Designing an antibody Fv against ribosomal protein eL31

The target is large ribosomal subunit protein eL31 from Aeropyrum pernix: MPSEGTWVYVVNLRRVYWGRRTRRAIRAVRMVREFVRRHTKADEVVIDNELNNYIWSRSREKPPARVKIIVSIREEEPEEGGERIRKAVVRLAGRKLRPGRYKG

The starting binder has heavy and light variable domains: VH: QVQLQQSGPRLVRPSQTLSLTCAISGDSVSSDSAAWSWIRQSPSRGLEWLGRTYYRSDWYNDYAVSVKSRITVNPDTSRNQFTLQLNSVTPEDTALYYCARHDYDSFGYYFDYWGQGTLVTVSS VL: QSALTQPASVSGSPGQSITISCTGTSSDVGGYDWVTWYQQHPDKAPKVLLYYVSNRPSGVSSRFSGSKSGNTASLTISGLQAEDQADYHCSSYTYSSTWVFGGGTKLTVL

Structure prediction before any mutation:
Amino acid sequence: MPSEGTWVYVVNLRRVYWGRRTRRAIRAVRMVREFVRRHTKADEVVIDNELNNYIWSRSREKPPARVKIIVSIREEEPEEGGERIRKAVVRLAGRKLRPGRYKG
Amino acid sequence: QVQLQQSGPRLVRPSQTLSLTCAISGDSVSSDSAAWSWIRQSPSRGLEWLGRTYYRSDWYNDYAVSVKSRITVNPDTSRNQFTLQLNSVTPEDTALYYCARHDYDSFGYYFDYWGQGTLVTVSS
Amino acid sequence: QSALTQPASVSGSPGQSITISCTGTSSDVGGYDWVTWYQQHPDKAPKVLLYYVSNRPSGVSSRFSGSKSGNTASLTISGLQAEDQADYHCSSYTYSSTWVFGGGTKLTVL
């Protein structure tokens, strides 16, 4: 299985509404980050500005219930010889883009 | 088919504000599947992305660091267009200016439609 | 002064293959596969040739191919033709939600 690639996922964020209102958008971003870590084994997750803005777009209390994302994974070897680092960049996907693998 | 039509003055004096307009047909400036950018081209710098505006339940902007203190990109939903304002211009802002769209429903994150270009000269 | 480095010019004869390089950093070309190549004929706006390093939009000849290794992306044009004479630009999306471009490469066909 390739260690790098790009995937499109749909993330269900409805569980953020089970907690405190004032933290829903923060938790929504956290849920996306955890979703990506679970599904890609990424060590580091970078959230693109457009995705972050979309999650916060109405208010901190009203994040979207679902979000479609593009996740790009690359492995880097640190120059000092440590373990390879899996980095994920997560971007907002258009609603018509089908979930699945797009590169590899 | 999406088309982008540019307009605006072609000569601007130093220290003034450069203002350009890009009219959109075949799509909406408020489309949540697209974003709307200004890109300029000069012999010394090649192509240079300046900034964008986009609608995702509200309006947002991203700007290049090199111009962030001087640039504003605004939508105009009633006329289905978006504008560039670049303040305090110098002769180094002389360039061919393009507006362009990128589409989130396609995989690739590239500029698929471009305006015709407007050569703006900054000179006394 | 461009963020991505391209050779200023490249030349070739009809039928040959040529390659144009585009070198960036780990924050753009090297980080992810959001690399795009544009072709620009005189007095025209750029037109996309390749996106996501190597994907061709509908209508783009299979003579155009792309690859990436480390921080360097490459555009290869095989079976060079007179109409390939143009400027070629690479671009990449960045960690900062911006785009950067190369300085452009002028391709001359003999």
């Amino acid at each position: 299985m390739p260690s790098e690639g790009t995937w499109v996922y749909v993330v269900n964020l409805r569980r953020v509404y089970w907690g405190r209102r004032t933290r829903r958008a923060i938790r929504a971003v956290r849920m996306v980050r955890e979703f990506v870590r679970r599904h890609t084994k990424a060590d580091e997750v970078v959230i693109d500005n457009e995705l972050n803005n979309y999650i916060w777009s109405r208010s901190r209390e009203k994040p979207p219930a679902r979000v479609k994302i593009i996740v790009s994974i690359r492995e880097e070897e640190p120059e000092e010889g440590g373990e390879r680092i899996r980095k994920a960049v997560v971007r907002l996907a258009g609603r018509k883009l089908r979930p699945g693998r797009y590169k590899g | 088919q999406v088309q982008l039509q540019q307009s605006g003055p072609r000569l601007v004096r130093p220290s003034q504000t450069l203002s350009l307009t890009c009219a959109i047909s075949g799509d909406s400036v408020s489309s949540d599947s697209a974003a709307w950018s200004w890109i300029r081209q000069s012999p010394s710098r090649g192509l240079e992305w300046l900034g964008r505006t986009y609608y995702r339940s509200d309006w947002y902007n991203d700007y290049a660091v090199s111009v962030k203190s001087r640039i504003t990109v605004n939508p105009d939903t009633s006329r289905n267009q978006f504008t560039l304002q670049l303040n305090s211009v110098t002769p180094e802002d002389t360039a061919l200016y393009y507006c362009a769209r990128h589409d989130y429903d396609s995989f690739g994150y590239y500029f698929d439609y471009w305006g015709q270009g407007t050569l703006v000269t900054v000179s006394s | 002064q461009s963020a991505l480095t391209q050779p200023a010019s490249v030349s070739g004869s009809p039928g040959q293959s040529i390659t144009i390089s585009c070198t960036g950093t780990s924050s753009d070309v090297g980080g992810y596969d959001w690399v795009t190549w544009y072709q620009q004929h005189p007095d025209k706006a750029p037109k996309v040739l390749l996106y996501y390093v190597s994907n061709r939009p509908s209508g783009v000849s299979s003579r155009f191919s792309g690859s990436k290794s480390g921080n360097t992306a490459s555009l290869t044009i095989s079976g060079l033709q007179a109409e390939d004479q143009a400027d070629y630009h690479c671009s990449s999306y960045t960690y900062s939600s911006t785009w950067v471009f190369g300085g452009g490469t002028k391709l001359t066909v003999l």

The site spans a target helix carrying E50, N53 and S57, the neighboring acidic D48, strands bearing R74, V89 and R91, and a basic loop around R95 and K96. Binder residues are always marked heavy or light, and unmarked residues belong to the target. Numbering runs sequentially along each chain. Every structure, gain, loss and tie described here is a computational estimate, not a measurement.

1. Is heavy Y60->N / heavy Y109->K / light S97->H expected to make the binder less effective at binding? Prediction: Yes, far less effective than the start. Originally, heavy Y60 lies against N53 and S57, heavy Y109 hydrogen-bonds to E50, and light S97 bonds to D48 and the N49 backbone. The variant cannot be placed reliably, so disruption along the helix is only a plausible explanation, and no single edit can be blamed.

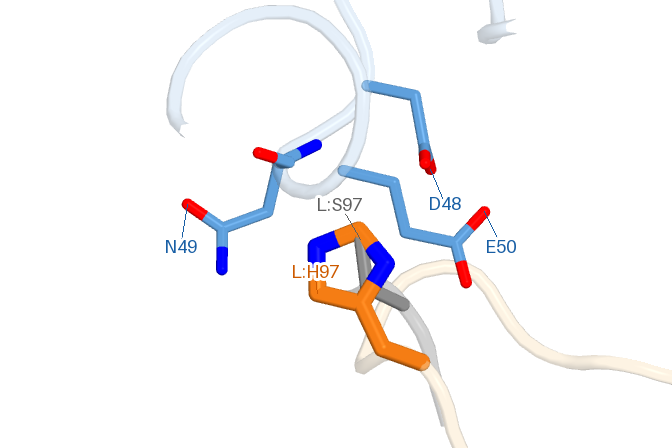
Light S97->H is shown near D48, N49 and E50, with the old side chain gray, the new one orange and target residues blue. Only one of the repeated predictions is pictured each time, with dashes for its possible hydrogen bonds; the description keeps to bonds found in a majority of the models.

2. Could heavy A35->S / light Y32->W / light W34->Y give a tighter modelled hold? Prediction: Yes, a tighter hold, and this becomes the best design so far. Light Y32 rested against S72, R74 and V89; the larger tryptophan covers D48, V89 and R91. Light Y34 keeps its predecessor's contact with R91 and adds a hydrogen bond to it. Heavy S35 loses alanine's faint touch on E50. Aromatic rings suit arginine's flat charged group, so the light pair may explain the gain, though neither edit is tested alone.

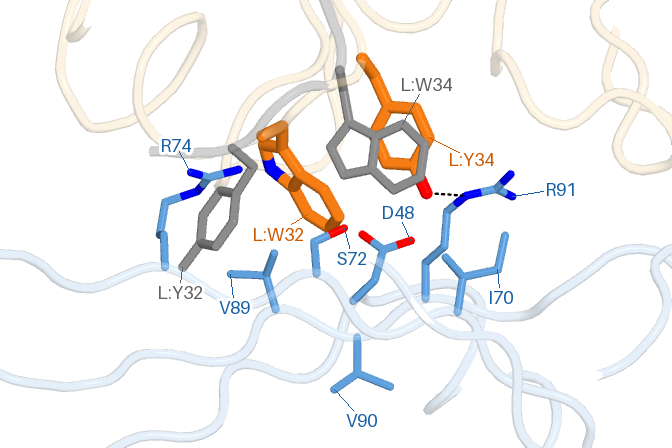
Light Y32->W / light W34->Y is shown with target residues including D48, R74, V89 and R91.

3. Does heavy S57->K give better predicted affinity than the best design so far? Prediction: No, about equal affinity, and the edit is dropped. The serine only grazed the target's S57, whereas the longer lysine reaches Y54. Heavy R56 gains contacts with Y54 and the A93 backbone, but heavy Y54 loses its bond to N53 and light Y95 leaves V89. These shifts may cancel out.

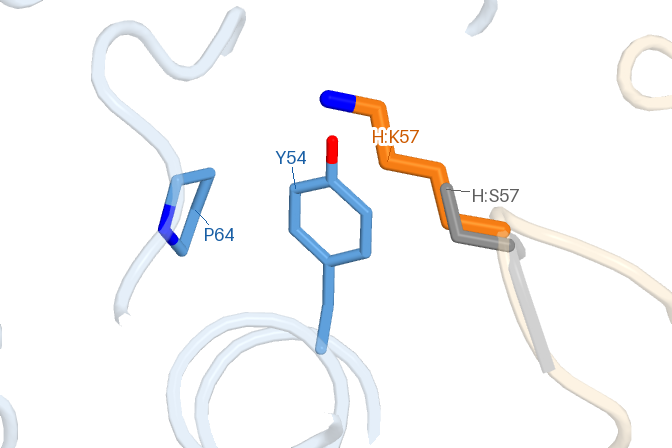
Heavy S57->K is shown near the target's Y54 and P64, with the old binder laid onto the new pose.

4. How does heavy S35->A / heavy D58->K / light S26->K compare with the best design so far? Prediction: It probably underperforms, and is set aside. None of the replaced residues had a steady target contact. Heavy K58 now meets S57 and light K26 forms a salt bridge with E79, while heavy A35 stays unengaged. However, light W32 leaves R91, light Y52 no longer rests on T6, and light G31 loses its backbone bond to R74. A peripheral charge pair may not make up for a poorer fit on the strands.

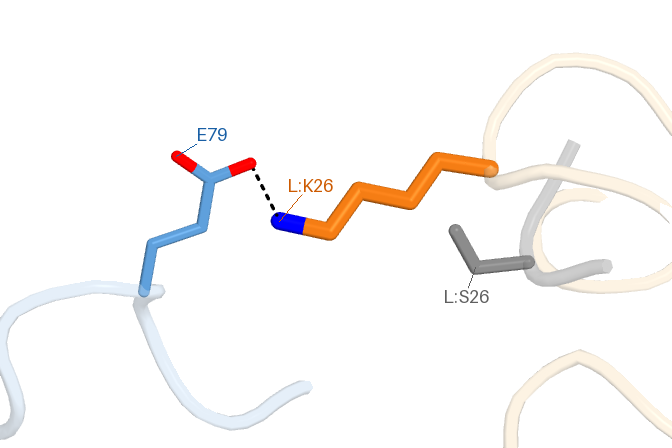
Light S26->K is shown with the target's E79.

5. Plainly, is heavy S31->E expected to help or harm binding? Prediction: Neither, really, so serine stays. Neither side chain engages the target steadily, leaving the added charge without a partner. Elsewhere, gains such as a bond from heavy Y109 to D48 accompany losses such as the light G31 bond to R74.

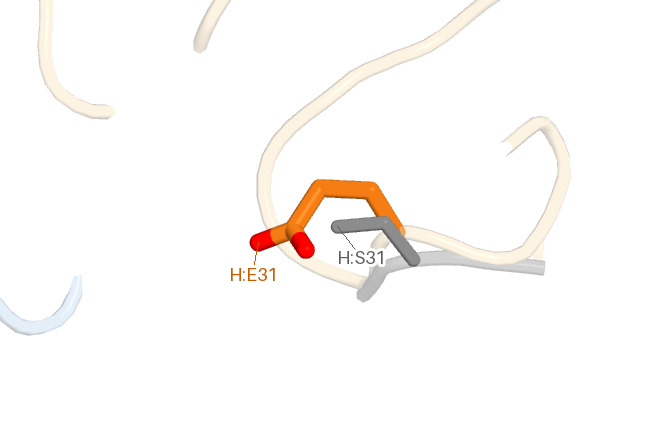
Heavy S31->E is shown with no target residue close enough to draw.

6. Is heavy S31->E / heavy D58->K / heavy H102->Q predicted to make binding less effective? Prediction: No, slightly more effective, and all three edits are carried forward. The old residues made no steady target contacts. This time heavy E31 forms a salt bridge with R95, while heavy K58 just brushes S57 and heavy Q102 remains out of contact. Light Y95 loses its contact with V89. An acid suits the basic loop, but the small gain cannot be assigned to it alone.

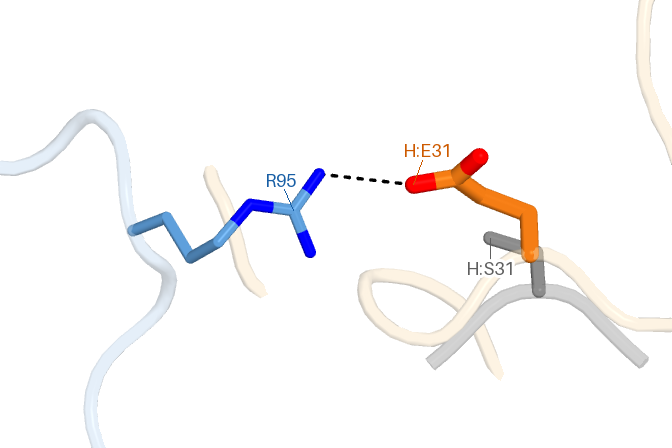
Heavy S31->E is shown with the target's R95.

7. Could heavy Y60->M / light Y34->W / light Y52->S / light S54->Q tighten the modelled hold? Prediction: No, the hold is far looser, and the edits are discarded. Heavy M60 still touches N53 but loses tyrosine's bond to its backbone. Light W34 lies against V89 and R91 without the hydrogen bond to R91. Light S52 gives up bonds to T6 and S72 and merely skims G104, while light Q54 trades a faint contact with K103 for one with G104. Backbone bonds to R74 also vanish. Together, the losses suggest that these tyrosines matter for pairing a broad ring with a hydroxyl.

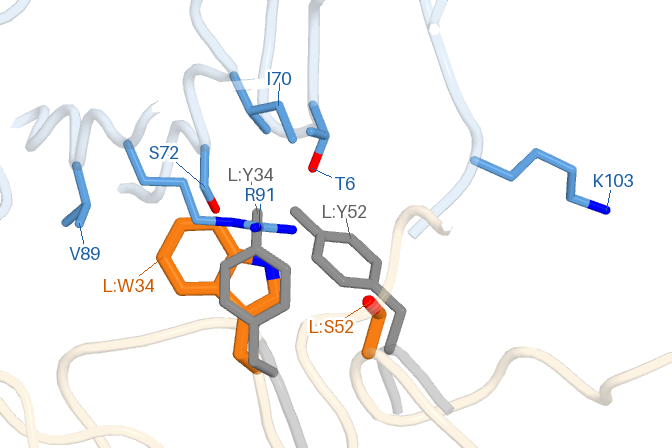
Light Y34->W / light Y52->S is shown with target residues including T6, S72, V89 and R91.

8. Does heavy E31->S / heavy S35->A / heavy Q102->Y improve predicted affinity over the best design so far? Prediction: No, affinity is about equal, and the variant is not kept. Heavy S31 gives up the salt bridge to R95. Previously unengaged positions now reach E50, heavy Y102 through a hydrogen bond and heavy A35 only marginally, and heavy D62 bonds to N49. Gains on the helix may offset the loss at the loop.

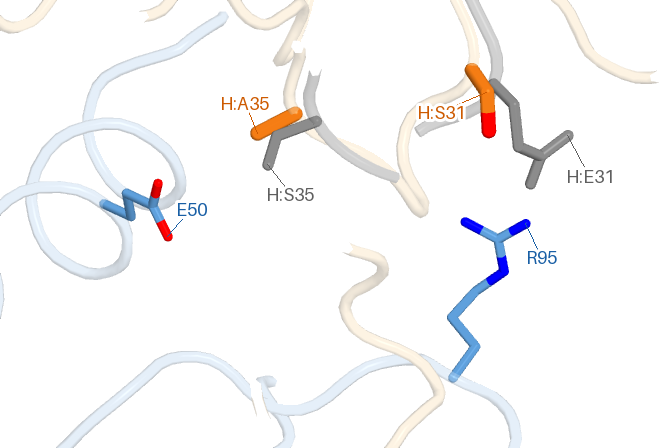
Heavy E31->S / heavy S35->A is shown with E50 and R95.

9. How does heavy Y104->K / light G31->E / light Y34->E / light S97->Q fare against the best design so far? Prediction: It probably underperforms by a wide margin, and is dropped. Heavy Y104 had bonded to both E50 and the G94 backbone, while light G31, light Y34 and light S97 bonded to R74, R91 and D48 respectively. The new charges look complementary on paper, yet no dependable bound arrangement emerges. Charge matching may be a poor substitute for shape, though there are no new contacts to confirm this.

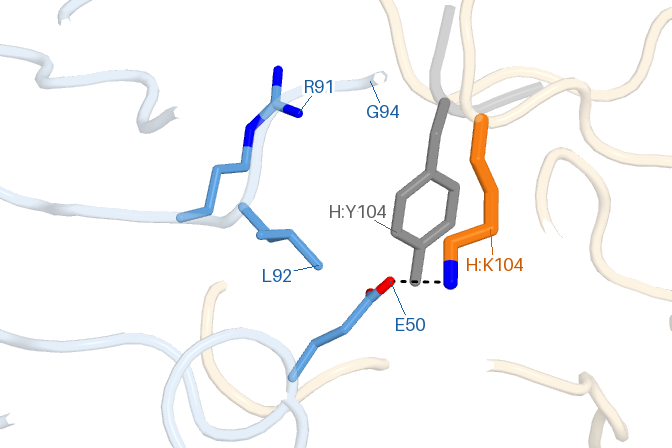
Heavy Y104->K is shown with E50, R91, L92 and G94.

10. Is heavy E31->S / heavy S35->A / heavy R101->K / heavy Y109->W / light T94->D expected to leave the binder less effective? Prediction: No, slightly more effective, making this the best design so far. Heavy W109 keeps tyrosine's contact with R91 but not its bond to E50, and heavy S31 loses the R95 salt bridge. The other edited positions have no steady target contact before or after. Heavy R52 also loses its bridge to E50, and light W32 leaves R91. A broader ring may suit R91, but the contacts do not explain the gain.

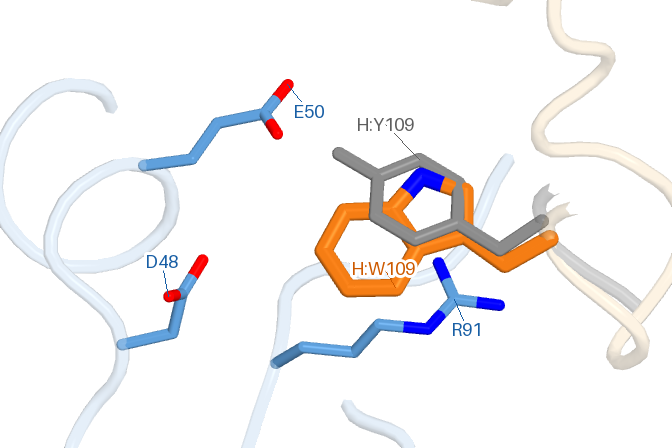
Heavy Y109->W is shown with D48, E50 and R91.

11. Could heavy S31->E tighten the modelled hold in this background? Prediction: No, it gives a far looser hold, and serine is retained. Glutamate bridges to R95 where serine had no steady partner, and heavy R52 regains E50. Meanwhile, light G31 loses its bond to R74, and light W32 and light Y93 no longer rest against D48. The heavy chain may be gaining at the light chain's expense. Since this edit was earlier neutral alone and part of a slight improvement, its effect appears to depend on the surrounding sequence.

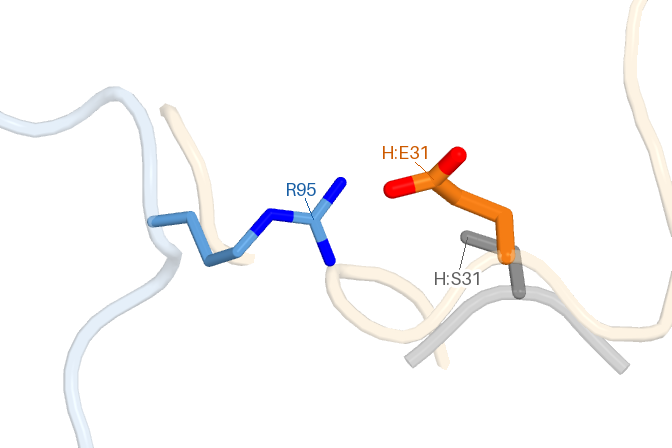
Heavy S31->E is shown beside R95.

12. Does heavy Y104->H / heavy D105->W / light G31->K bring better predicted affinity than the best design so far? Prediction: No, far poorer affinity, so none is kept. Heavy H104 still bonds to E50 and G94 and also reaches I70, L92 and A93. Heavy W105 rests on L97 but forfeits aspartate's bonds to the R95 and K96 backbone. Light K31 exchanges the R74 bond for one to K87 and a salt bridge with E44, and light Y34 loses its bond to R91. Tryptophan cannot accept backbone hydrogen bonds as a carboxylate does, which may account for part of the drop.

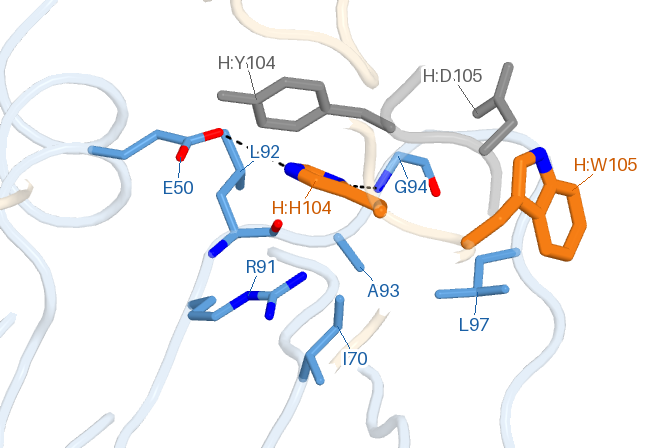
Heavy Y104->H / heavy D105->W is shown with target residues including E50, L92, G94 and L97.

13. How does heavy S57->E / heavy Q102->H / light D94->T measure up to the best design so far? Prediction: It probably matches it, and is not adopted. Heavy E57 stays against the target's S57 and reaches R58, but loses serine's hydrogen bond. The other edited positions remain without steady target contacts. Heavy K58 settles against S57 and light W32 returns to R91, with no evident net benefit.

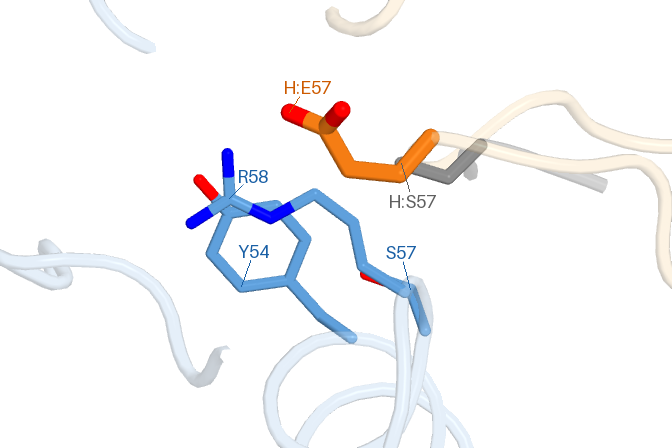
Heavy S57->E is shown with the target's Y54, S57 and R58.

14. Put plainly, is heavy S57->D / light D94->T expected to help or harm binding? Prediction: Neither, really, and the best design so far stands. Heavy D57 preserves the hydrogen bond to the target's S57 and adds a salt bridge with R58, while light T94, like the aspartate it replaces, has no steady partner. Heavy Y54 loses its bond to N53. That loss, or the cost of stripping water from the charges, may offset the new bridge.

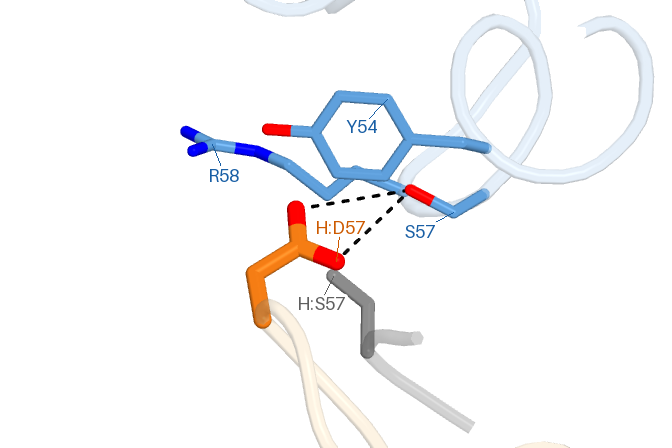
Heavy S57->D is shown with the target's Y54, S57 and R58.

The best design overall is variant 10: VH: QVQLQQSGPRLVRPSQTLSLTCAISGDSVSSDSAAWSWIRQSPSRGLEWLGRTYYRSKWYNDYAVSVKSRITVNPDTSRNQFTLQLNSVTPEDTALYYCAKQDYDSFGWYFDYWGQGTLVTVSS VL: QSALTQPASVSGSPGQSITISCTGTSSDVGGWDYVTWYQQHPDKAPKVLLYYVSNRPSGVSSRFSGSKSGNTASLTISGLQAEDQADYHCSSYDYSSTWVFGGGTKLTVL

It differs from the start by heavy D58->K / heavy R101->K / heavy H102->Q / heavy Y109->W / light Y32->W / light W34->Y / light T94->D. It is predicted to be far better than the start, with moderate confidence in the modelled interface.

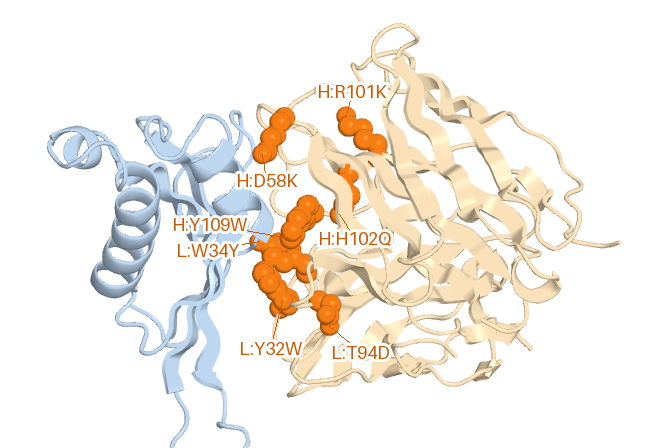
The whole final complex is shown with the target pale blue, the binder pale orange and side chains that differ from the start as orange spheres.

On the target's strands, the predictions favor aromatic side chains: light W32 over D48 and V89, light Y34 and heavy W109 against R91, and light Y52 bonding to T6 and S72. Light Y93 bonds to D48 and light Y95 covers V46 and V89, while the light G31 backbone and acidic light D33 hold R74. Along the helix, they favor hydrogen-bonding tyrosines, with heavy Y54 and heavy Y60 at N53 and heavy Y104 at E50, which also pairs with basic heavy R56. At the basic loop they favor short acids, heavy D32 for the R95 side chain and heavy D105 for the backbone.

The predictions argue against replacing several bonding tyrosines at once, and against variants that enlarge light G31 or heavy D105, although those edits appear only in combinations. Heavy position 57 tolerates either charge without benefit, and glutamate at heavy position 31 is best avoided in the final sequence. An added salt bridge is no guarantee of better predicted binding, particularly when light-chain contacts with D48, R74 or R91 are lost along the way.